The starting design is a nanobody that lies against a helical stretch of its target, an antibiotic biosynthesis monooxygenase from Pseudomonadota, with CDR2 covering one side of the helix and CDR3 reaching toward the loop that follows. The structures and outcomes here are all computer predictions, and none has been measured.

Target: MIVLIGHFRLPADNVEAARAPITSVVSATRLEAGCVKYAYAEDPDDAGLFHVSEVWTDKASLDAHFASAHMKQWQADRQVLGMLDREITAYTTSSAEKL

Starting nanobody: QVQLVESGGGLVQAGGSLRLSCTASGRTDDIIAYAWFRQAPGKERDRVSAISKDSGLTWYHDSVKGRFTISRDNAKNTVYLQMNSLKPEDTAVYYCAAVAEDGDGSDDTREYWGQGTQVTVSS

This is the structural model for those sequences.
Amino acid sequence: MIVLIGHFRLPADNVEAARAPITSVVSATRLEAGCVKYAYAEDPDDAGLFHVSEVWTDKASLDAHFASAHMKQWQADRQVLGMLDREITAYTTSSAEKL
Amino acid sequence: QVQLVESGGGLVQAGGSLRLSCTASGRTDDIIAYAWFRQAPGKERDRVSAISKDSGLTWYHDSVKGRFTISRDNAKNTVYLQMNSLKPEDTAVYYCAAVAEDGDGSDDTREYWGQGTQVTVSS
């Protein structure tokens, strides 16, 4: 499995305008084959900071995600919203254990 | 490669209107968003407005909200800035920008810039 962990920042004044674009990309992504988890969450103590957590079954599913129409749309929308400080790291995992 | 050419700048009296146009050429299918920036003498270049090419999502700087309207005509590869109720502080060189995807399967983008068009608002 591939785990993506990271964050991005939107200017605080743009967070409300981001709700519909974020809902759109998240809901479409959750329907993709190989999407196990997909979430953006605003930090409760830092307005405009969004934590990202994603889990994908394999590299091919993640590559298909990056080529999807809804990701291309999100790439455009996040530019308009003034996204900064985007840092996402992909971790290839050998095992997983439910706690 | 993307080339951008601005037009529609000029001299106008305060309270007047101008419409800026910017036409993109070259690999325009890669464009995902447009923006207008402005730079007054001695100041940094600031983003004025932006629009997502396909969704039409817009953004405006607070100093221009309610006065300026960004729009695009995707069939003509053209972005517009309708500037109404112009003020002397709107005087600047206005730059068109386009954001394009790299097309190499990455999440990376490139920015392309026009040469700018002068807008001068007299009192």
């Amino acid at each position: 499995m591939i785990v993506l962990i990271g964050h991005f920042r939107l200017p605080a004044d743009n967070v409300e305008a981001a709700r519909a674009p974020i809902t759109s990309v998240v809901s479409a992504t959750r329907l993709e084959a190989g999407c196990v988890k997909y979430a953006y969450a605003e930090d409760p103590d830092d307005a405009g900071l969004f934590h990202v957590s994603e889990v994908w079954t394999d590299k091919a599913s993640l590559d298909a995600h990056f080529a999807s129409a809804h990701m291309k749309q999100w790439q455009a929308d996040r530019q308009v919203l003034g996204m900064l400080d985007r840092e996402i790291t992909a971790y290839t995992t050998s095992s997983a254990e439910k706690l | 490669q993307v080339q951008l050419v601005e037009s529609g700048g000029g001299l106008v009296q305060a309270g007047g209107s101008l419409r800026l146009s910017c036409t993109a050429s070259g690999r325009t299918d890669d464009i995902i968003a447009y923006a207008w920036f402005r730079q007054a003498p001695g100041k940094e270049r600031d983003r004025v407005s932006a629009i997502s090419k396909d969704s039409g999502l817009t953004w405006y700087h607070d100093s221009v909200k309610g006065r300026f309207t960004i729009s695009r005509d995707n069939a003509k590869n053209t972005v517009y800035l309708q500037m109404n109720s112009l003020k002397p502080e709107d005087t600047a060189v206005y730059y068109c920008a386009a954001v394009a995807e790299d097309g190499d399967g990455s999440d990376d983008t490139r920015e392309y810039w026009g040469q700018g068009t002068q807008v001068t608002v007299s009192s």

Numbering runs sequentially along each chain, not by an antibody scheme. In CDR2, S52 and S55 hydrogen bond to the target's Q73 and D77, while A50, L57 and W59 gather around the target's V80. I32 of CDR1 rests on the target's Q75 and A76, and framework R47 bonds to the helix backbone. From CDR3, V99 leans on the target's Q79, E101 forms a salt bridge with its K72, and D107 pairs with its R78 and R86. This design is the first baseline.

The first round tries I32W in CDR1, and the result is a poorer predicted binder. Tryptophan lies on the same target residues as isoleucine, Q75 and A76, while the binder's E101 stops packing against the target's K72. The larger ring finds no new partner, so its bulk may simply be awkward this close to the helix.

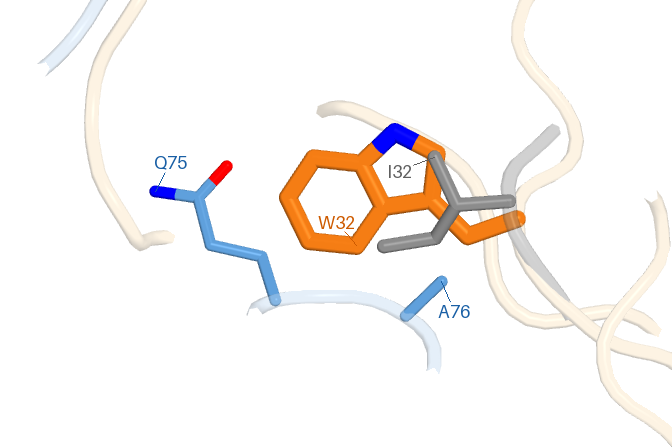
I32W beside the target's Q75 and A76, with the old side chain in gray, the new one in orange and target residues in blue. Here and below, any dashes link polar atoms that lie close in one sampled model; the description keeps to bonds found in a majority of the models.

L57F, in CDR2, gives a poorer predicted binder too. Leucine sits in a mostly hydrophobic patch made by the target's P21, D77, V80 and L81. Phenylalanine keeps these neighbours and adds A17, though the packing of the binder's E101 on K72 again drops out. The local contacts do not explain the decline; perhaps a rigid ring fits the patch less comfortably.

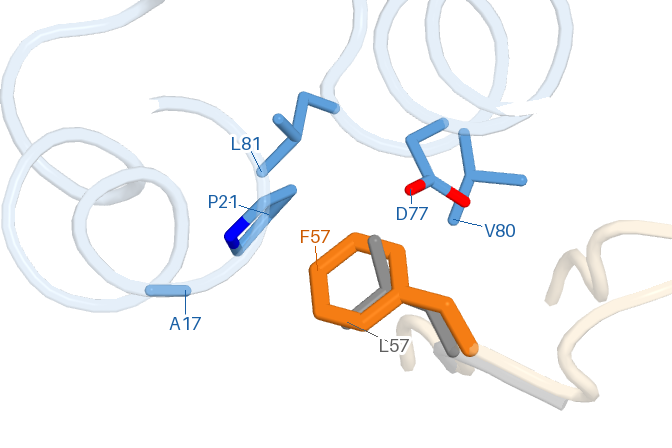
L57F among the target's A17, P21, D77, V80 and L81.

With D54F, also in CDR2, the nanobody becomes a far better predicted binder. The aspartate only grazed the target's Q73, whereas phenylalanine lies across K72, Q73 and A76. The methyl of an alanine and the aliphatic stems of lysine and glutamine make a good bed for a ring, and removing a negative charge from near the target's D77 may help as well. The binder's S52 now packs on D77, and its D62 no longer sits near the like-charged D13, although W59 and E101 lose some packing. F54 joins the baseline.

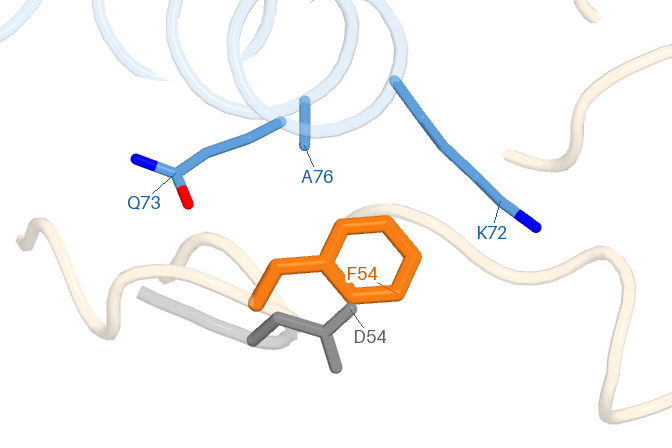
D54F with the target's K72, Q73 and A76.

Next comes S52V, which makes a far poorer predicted binder. The serine is tucked against the target's A76 and D77 and hydrogen bonds to D77; with valine, the model cannot place the nanobody reliably. The likely trouble is that a branched hydrocarbon both crowds the spot and leaves the carboxylate without its donor.

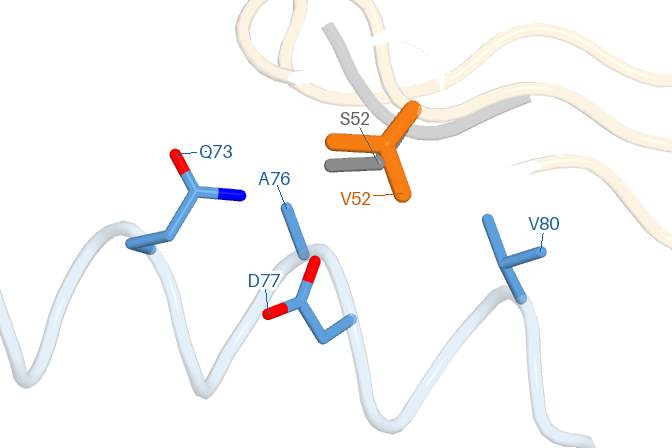
S52V near the target's Q73, A76, D77 and V80.

A50P yields a poorer predicted binder. Both residues touch the target's V80, so the contacts offer no explanation. Proline lacks a backbone NH and restricts the chain, which could disturb the strand leading into CDR2.

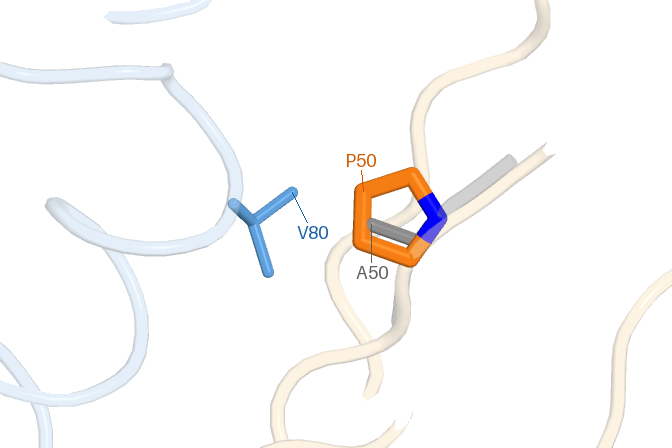
A50P next to the target's V80.

Position 57 is changed again with L57K, and this is a far poorer predicted binder. Leucine's packing on the target's D77, V80 and L81 gives way to an uncertain arrangement of the two chains. Lysine might seem a natural partner for D77, but the patch is largely nonpolar, and burying a charge there probably costs too much.

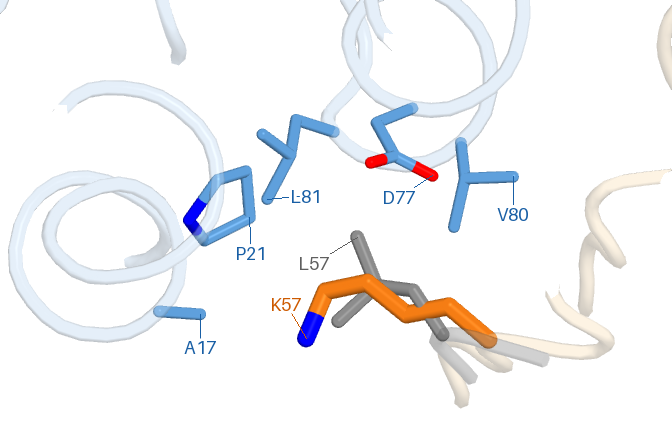
L57K with the target's A17, P21, D77, V80 and L81.

In CDR3, G105K leaves the design about level with the baseline as a predicted binder. Neither glycine nor lysine holds a lasting contact with the target. The backbone of neighbouring S106 picks up hydrogen bonds to the target's Q75 and R78, to no clear benefit, and the mutation is set aside.

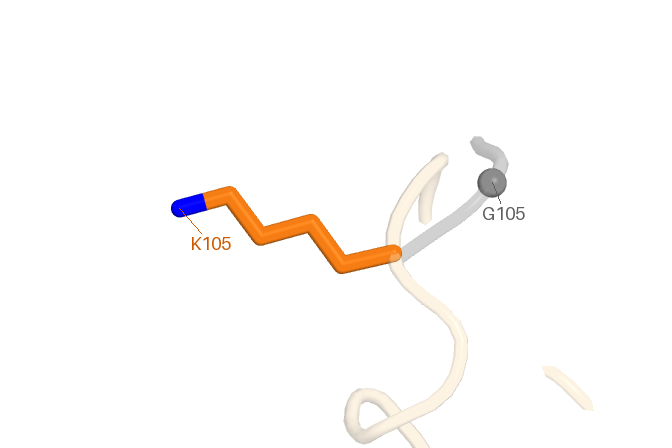
G105K, with no target residue close enough to be drawn.

R110Y, further along CDR3, produces a better predicted binder. Arginine had no consistent partner on the target, while tyrosine both packs on Q79 and hydrogen bonds to it. A ring with a hydroxyl suits glutamine, which offers a flat amide to lie against and to bond with. Elsewhere, the binder's E101 regains its packing on K72, D107 loses its salt bridge to R86, and D62 is back near D13. The baseline now carries F54 and Y110.

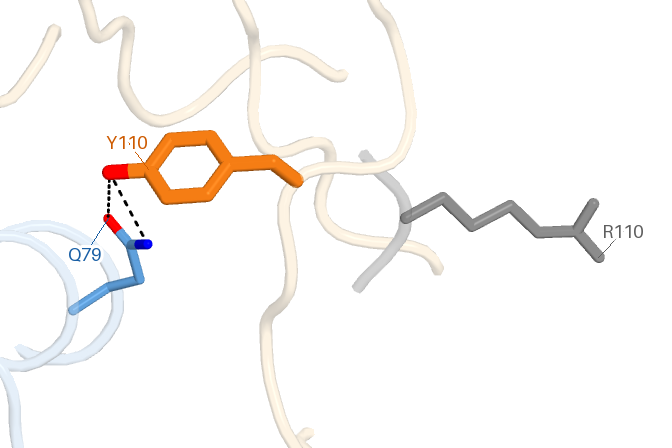
R110Y and the target's Q79, with the old binder laid onto the new pose.

The CDR3 mutation D108S gives neither a better nor a poorer predicted binder. Aspartate only brushed the target's Q75 and Q79, and serine makes a hydrogen bond to Q75. Meanwhile the binder's F54 slips off A76 and L57 off P21, so gains and losses may cancel. The baseline keeps D108.

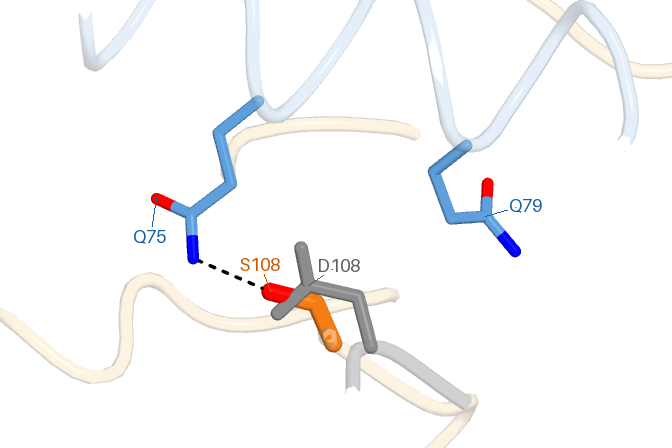
D108S beside the target's Q75 and Q79.

One round then combines I32M, S52Y and W59M, and a far poorer predicted binder comes out. Beforehand, I32 lay on the target's Q75 and A76, S52 bonded to D77, and W59 lightly touched N14 and V80. Afterwards there is no dependable pose to read. Tyrosine in the tight space at 52 is a plausible suspect, given what valine did, but the three effects cannot be separated.

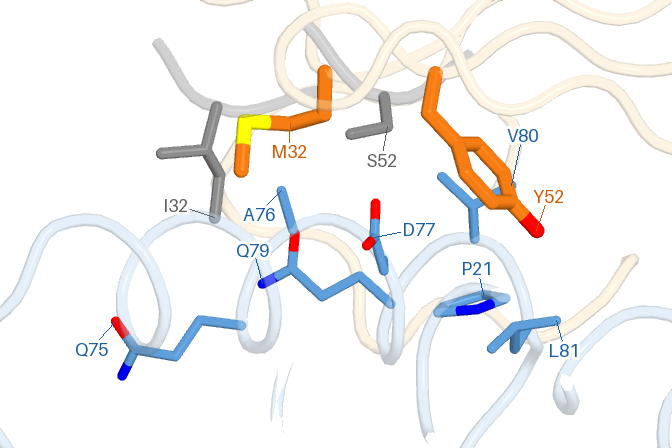
S52Y and I32M with the target's P21, Q75, A76, D77, Q79, V80 and L81.

After D104P, the nanobody is much the same predicted binder as before. This CDR3 position stays clear of any steady contact with either residue. The loop apparently tolerates proline here without profiting from it, and the mutation is not kept.

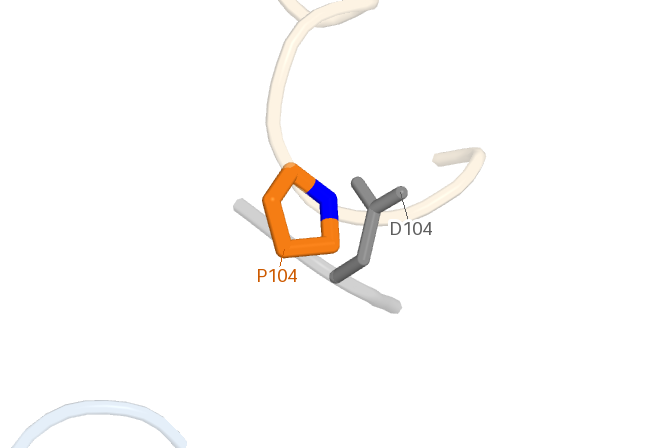
D104P, with the old binder laid onto the new pose and no target residue near enough to be drawn.

V99A, G105K and D108S go into CDR3 together and make a better predicted binder. Alanine still packs on the target's Q79, as valine did. Positions 105 and 108, previously at the fringe, now engage: K105 hydrogen bonds to Q79, and S108 nestles against Q79 and G82, bonding through its backbone to Q79 and through both backbone and side chain to the main chain of M83. The binder's A33 also reaches Q79, E101 shifts its packing from K72 to Q75, and the G103 backbone bonds to R86. Y110 gives up its hydrogen bond to Q79, and L57 its contact with P21.

G105K and D108S each made little difference alone, and V99A has not been tried alone, so the gain belongs to the set. Smaller residues at 99 and 108 may let CDR3 settle against the end of the helix. All three enter the baseline.

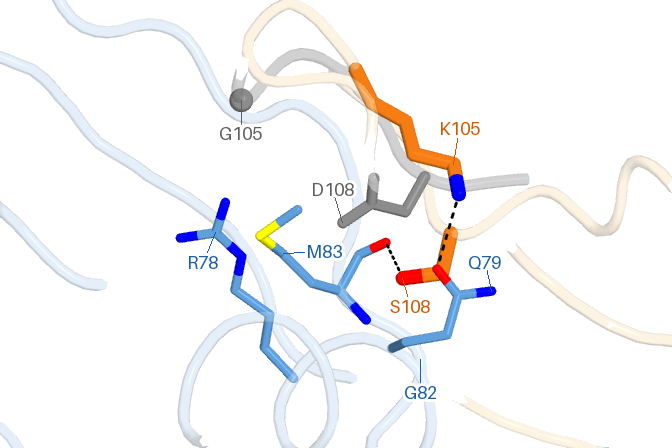
D108S and G105K with the target's R78, Q79, G82 and M83, the old binder laid onto the new pose.

On that baseline, S108M is a poorer predicted binder. Methionine keeps the packing on the target's Q79 but loses G82 and all of serine's hydrogen bonds. The binder's K105 lets go of Q79 and G103 trades R86 for R78, and a new salt bridge from D104 to R86 does not make up the difference. This suggests that a small polar side chain at 108 lets the two backbones approach closely.

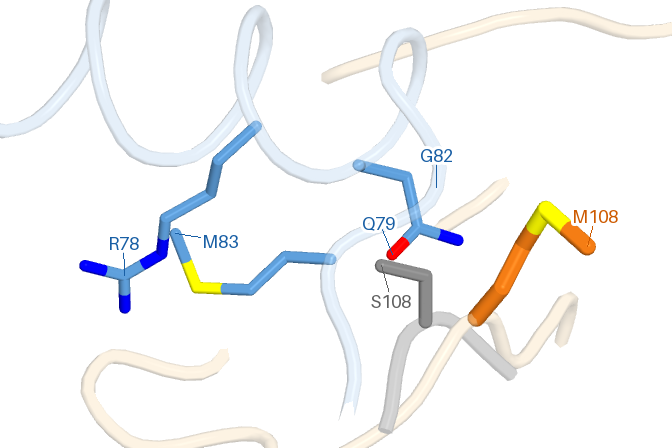
S108M beside the target's R78, Q79, G82 and M83.

Making F54W, L57W and K105T at once gives a far poorer predicted binder. W54 only skims the target's K72 and A76, where phenylalanine sat firmly. W57 holds V80 and L81 and reaches A17, but loses D77, as does the packing of the binder's S52. T105 drops the bond to Q79 and merely brushes M83 and R86. New hydrogen bonds from the binder's E101 and S106 do not compensate. The two tryptophans may be levering CDR2 off the helix, though no single mutation can be blamed.

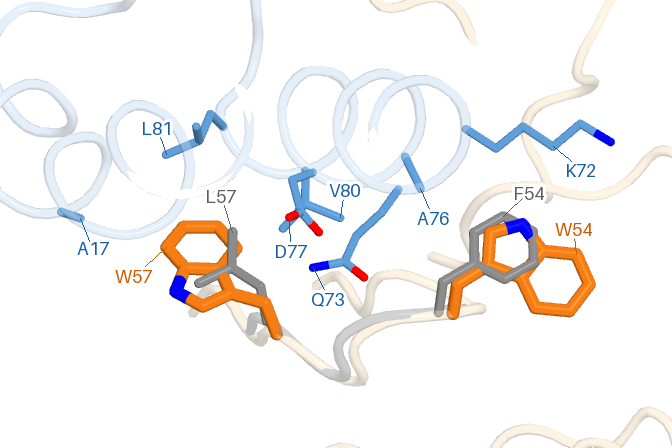
L57W and F54W with the target's A17, K72, Q73, A76, D77, V80 and L81.

S55T, in CDR2, gives an essentially equivalent predicted binder. Threonine preserves serine's hydrogen bond to the target's D77 and its packing on Q73. It adds packing on D77, while the binder's S52 loses that same contact and E101 comes off Q75. There seems to be room for a methyl with the hydroxyl in place, but the baseline stays with serine.

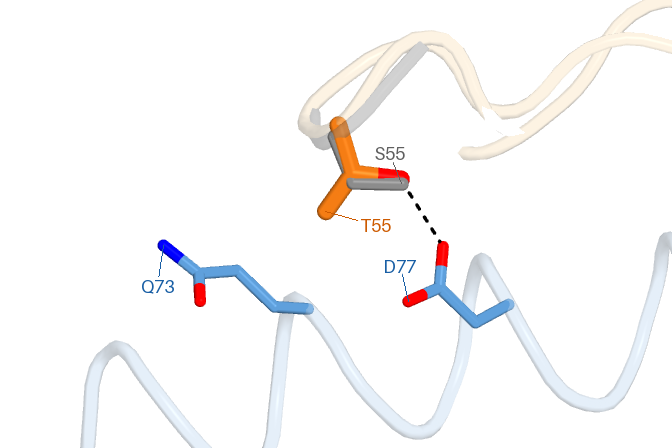
S55T with the target's Q73 and D77.

With L57M, the design is on a par with the baseline as a predicted binder. Methionine covers the target's D77, V80 and L81 just as leucine does. Set beside phenylalanine and lysine, this points to a preference for a medium-sized, pliable, nonpolar side chain. Leucine is retained.

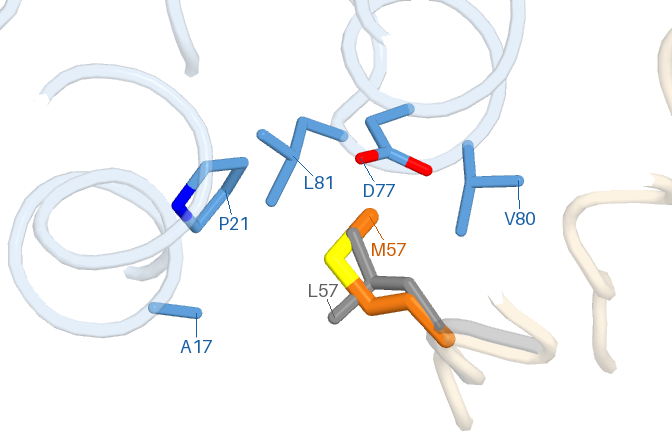
L57M among the target's A17, P21, D77, V80 and L81.

The best design overall carries D54F, V99A, G105K, D108S and R110Y. It is a far better predicted binder than the start, and its interface is modelled with confidence.

Final nanobody: QVQLVESGGGLVQAGGSLRLSCTASGRTDDIIAYAWFRQAPGKERDRVSAISKFSGLTWYHDSVKGRFTISRDNAKNTVYLQMNSLKPEDTAVYYCAAAAEDGDKSDSTYEYWGQGTQVTVSS

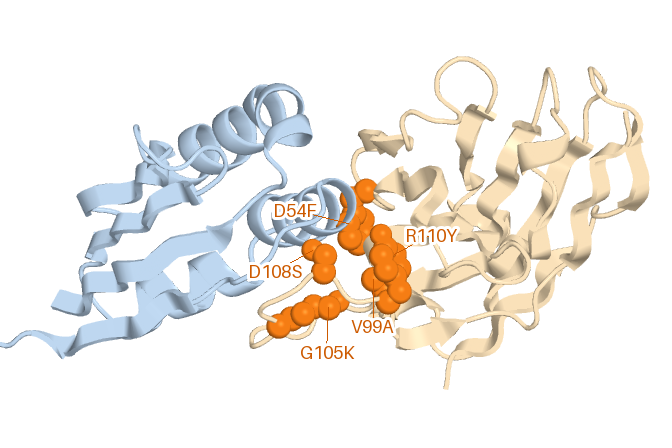
The whole final complex, with the target in pale blue, the binder in pale orange and the side chains that differ from the start as orange spheres.

For this target, the predictions favor a binder that covers the helix from K72 to L81 and follows the chain into the loop as far as R86. In CDR2, they favor phenylalanine at 54 over the target's K72, Q73 and A76, small hydroxyl residues at 52 and 55 to bond with D77, and leucine or methionine at 57 against V80 and L81. In CDR3, they favor surrounding the target's Q79 with tyrosine at 110 and the combination of A99, K105 and S108, with the small serine lying close to the backbone of M83.

They disfavor valine at 52, proline at 50, lysine or phenylalanine at 57, tryptophan at 32 and methionine at 108. In these models, added bulk pays where a side chain has been making little contact and a target surface lies within reach, as at 54, and it tends to cost where the existing residue already fits.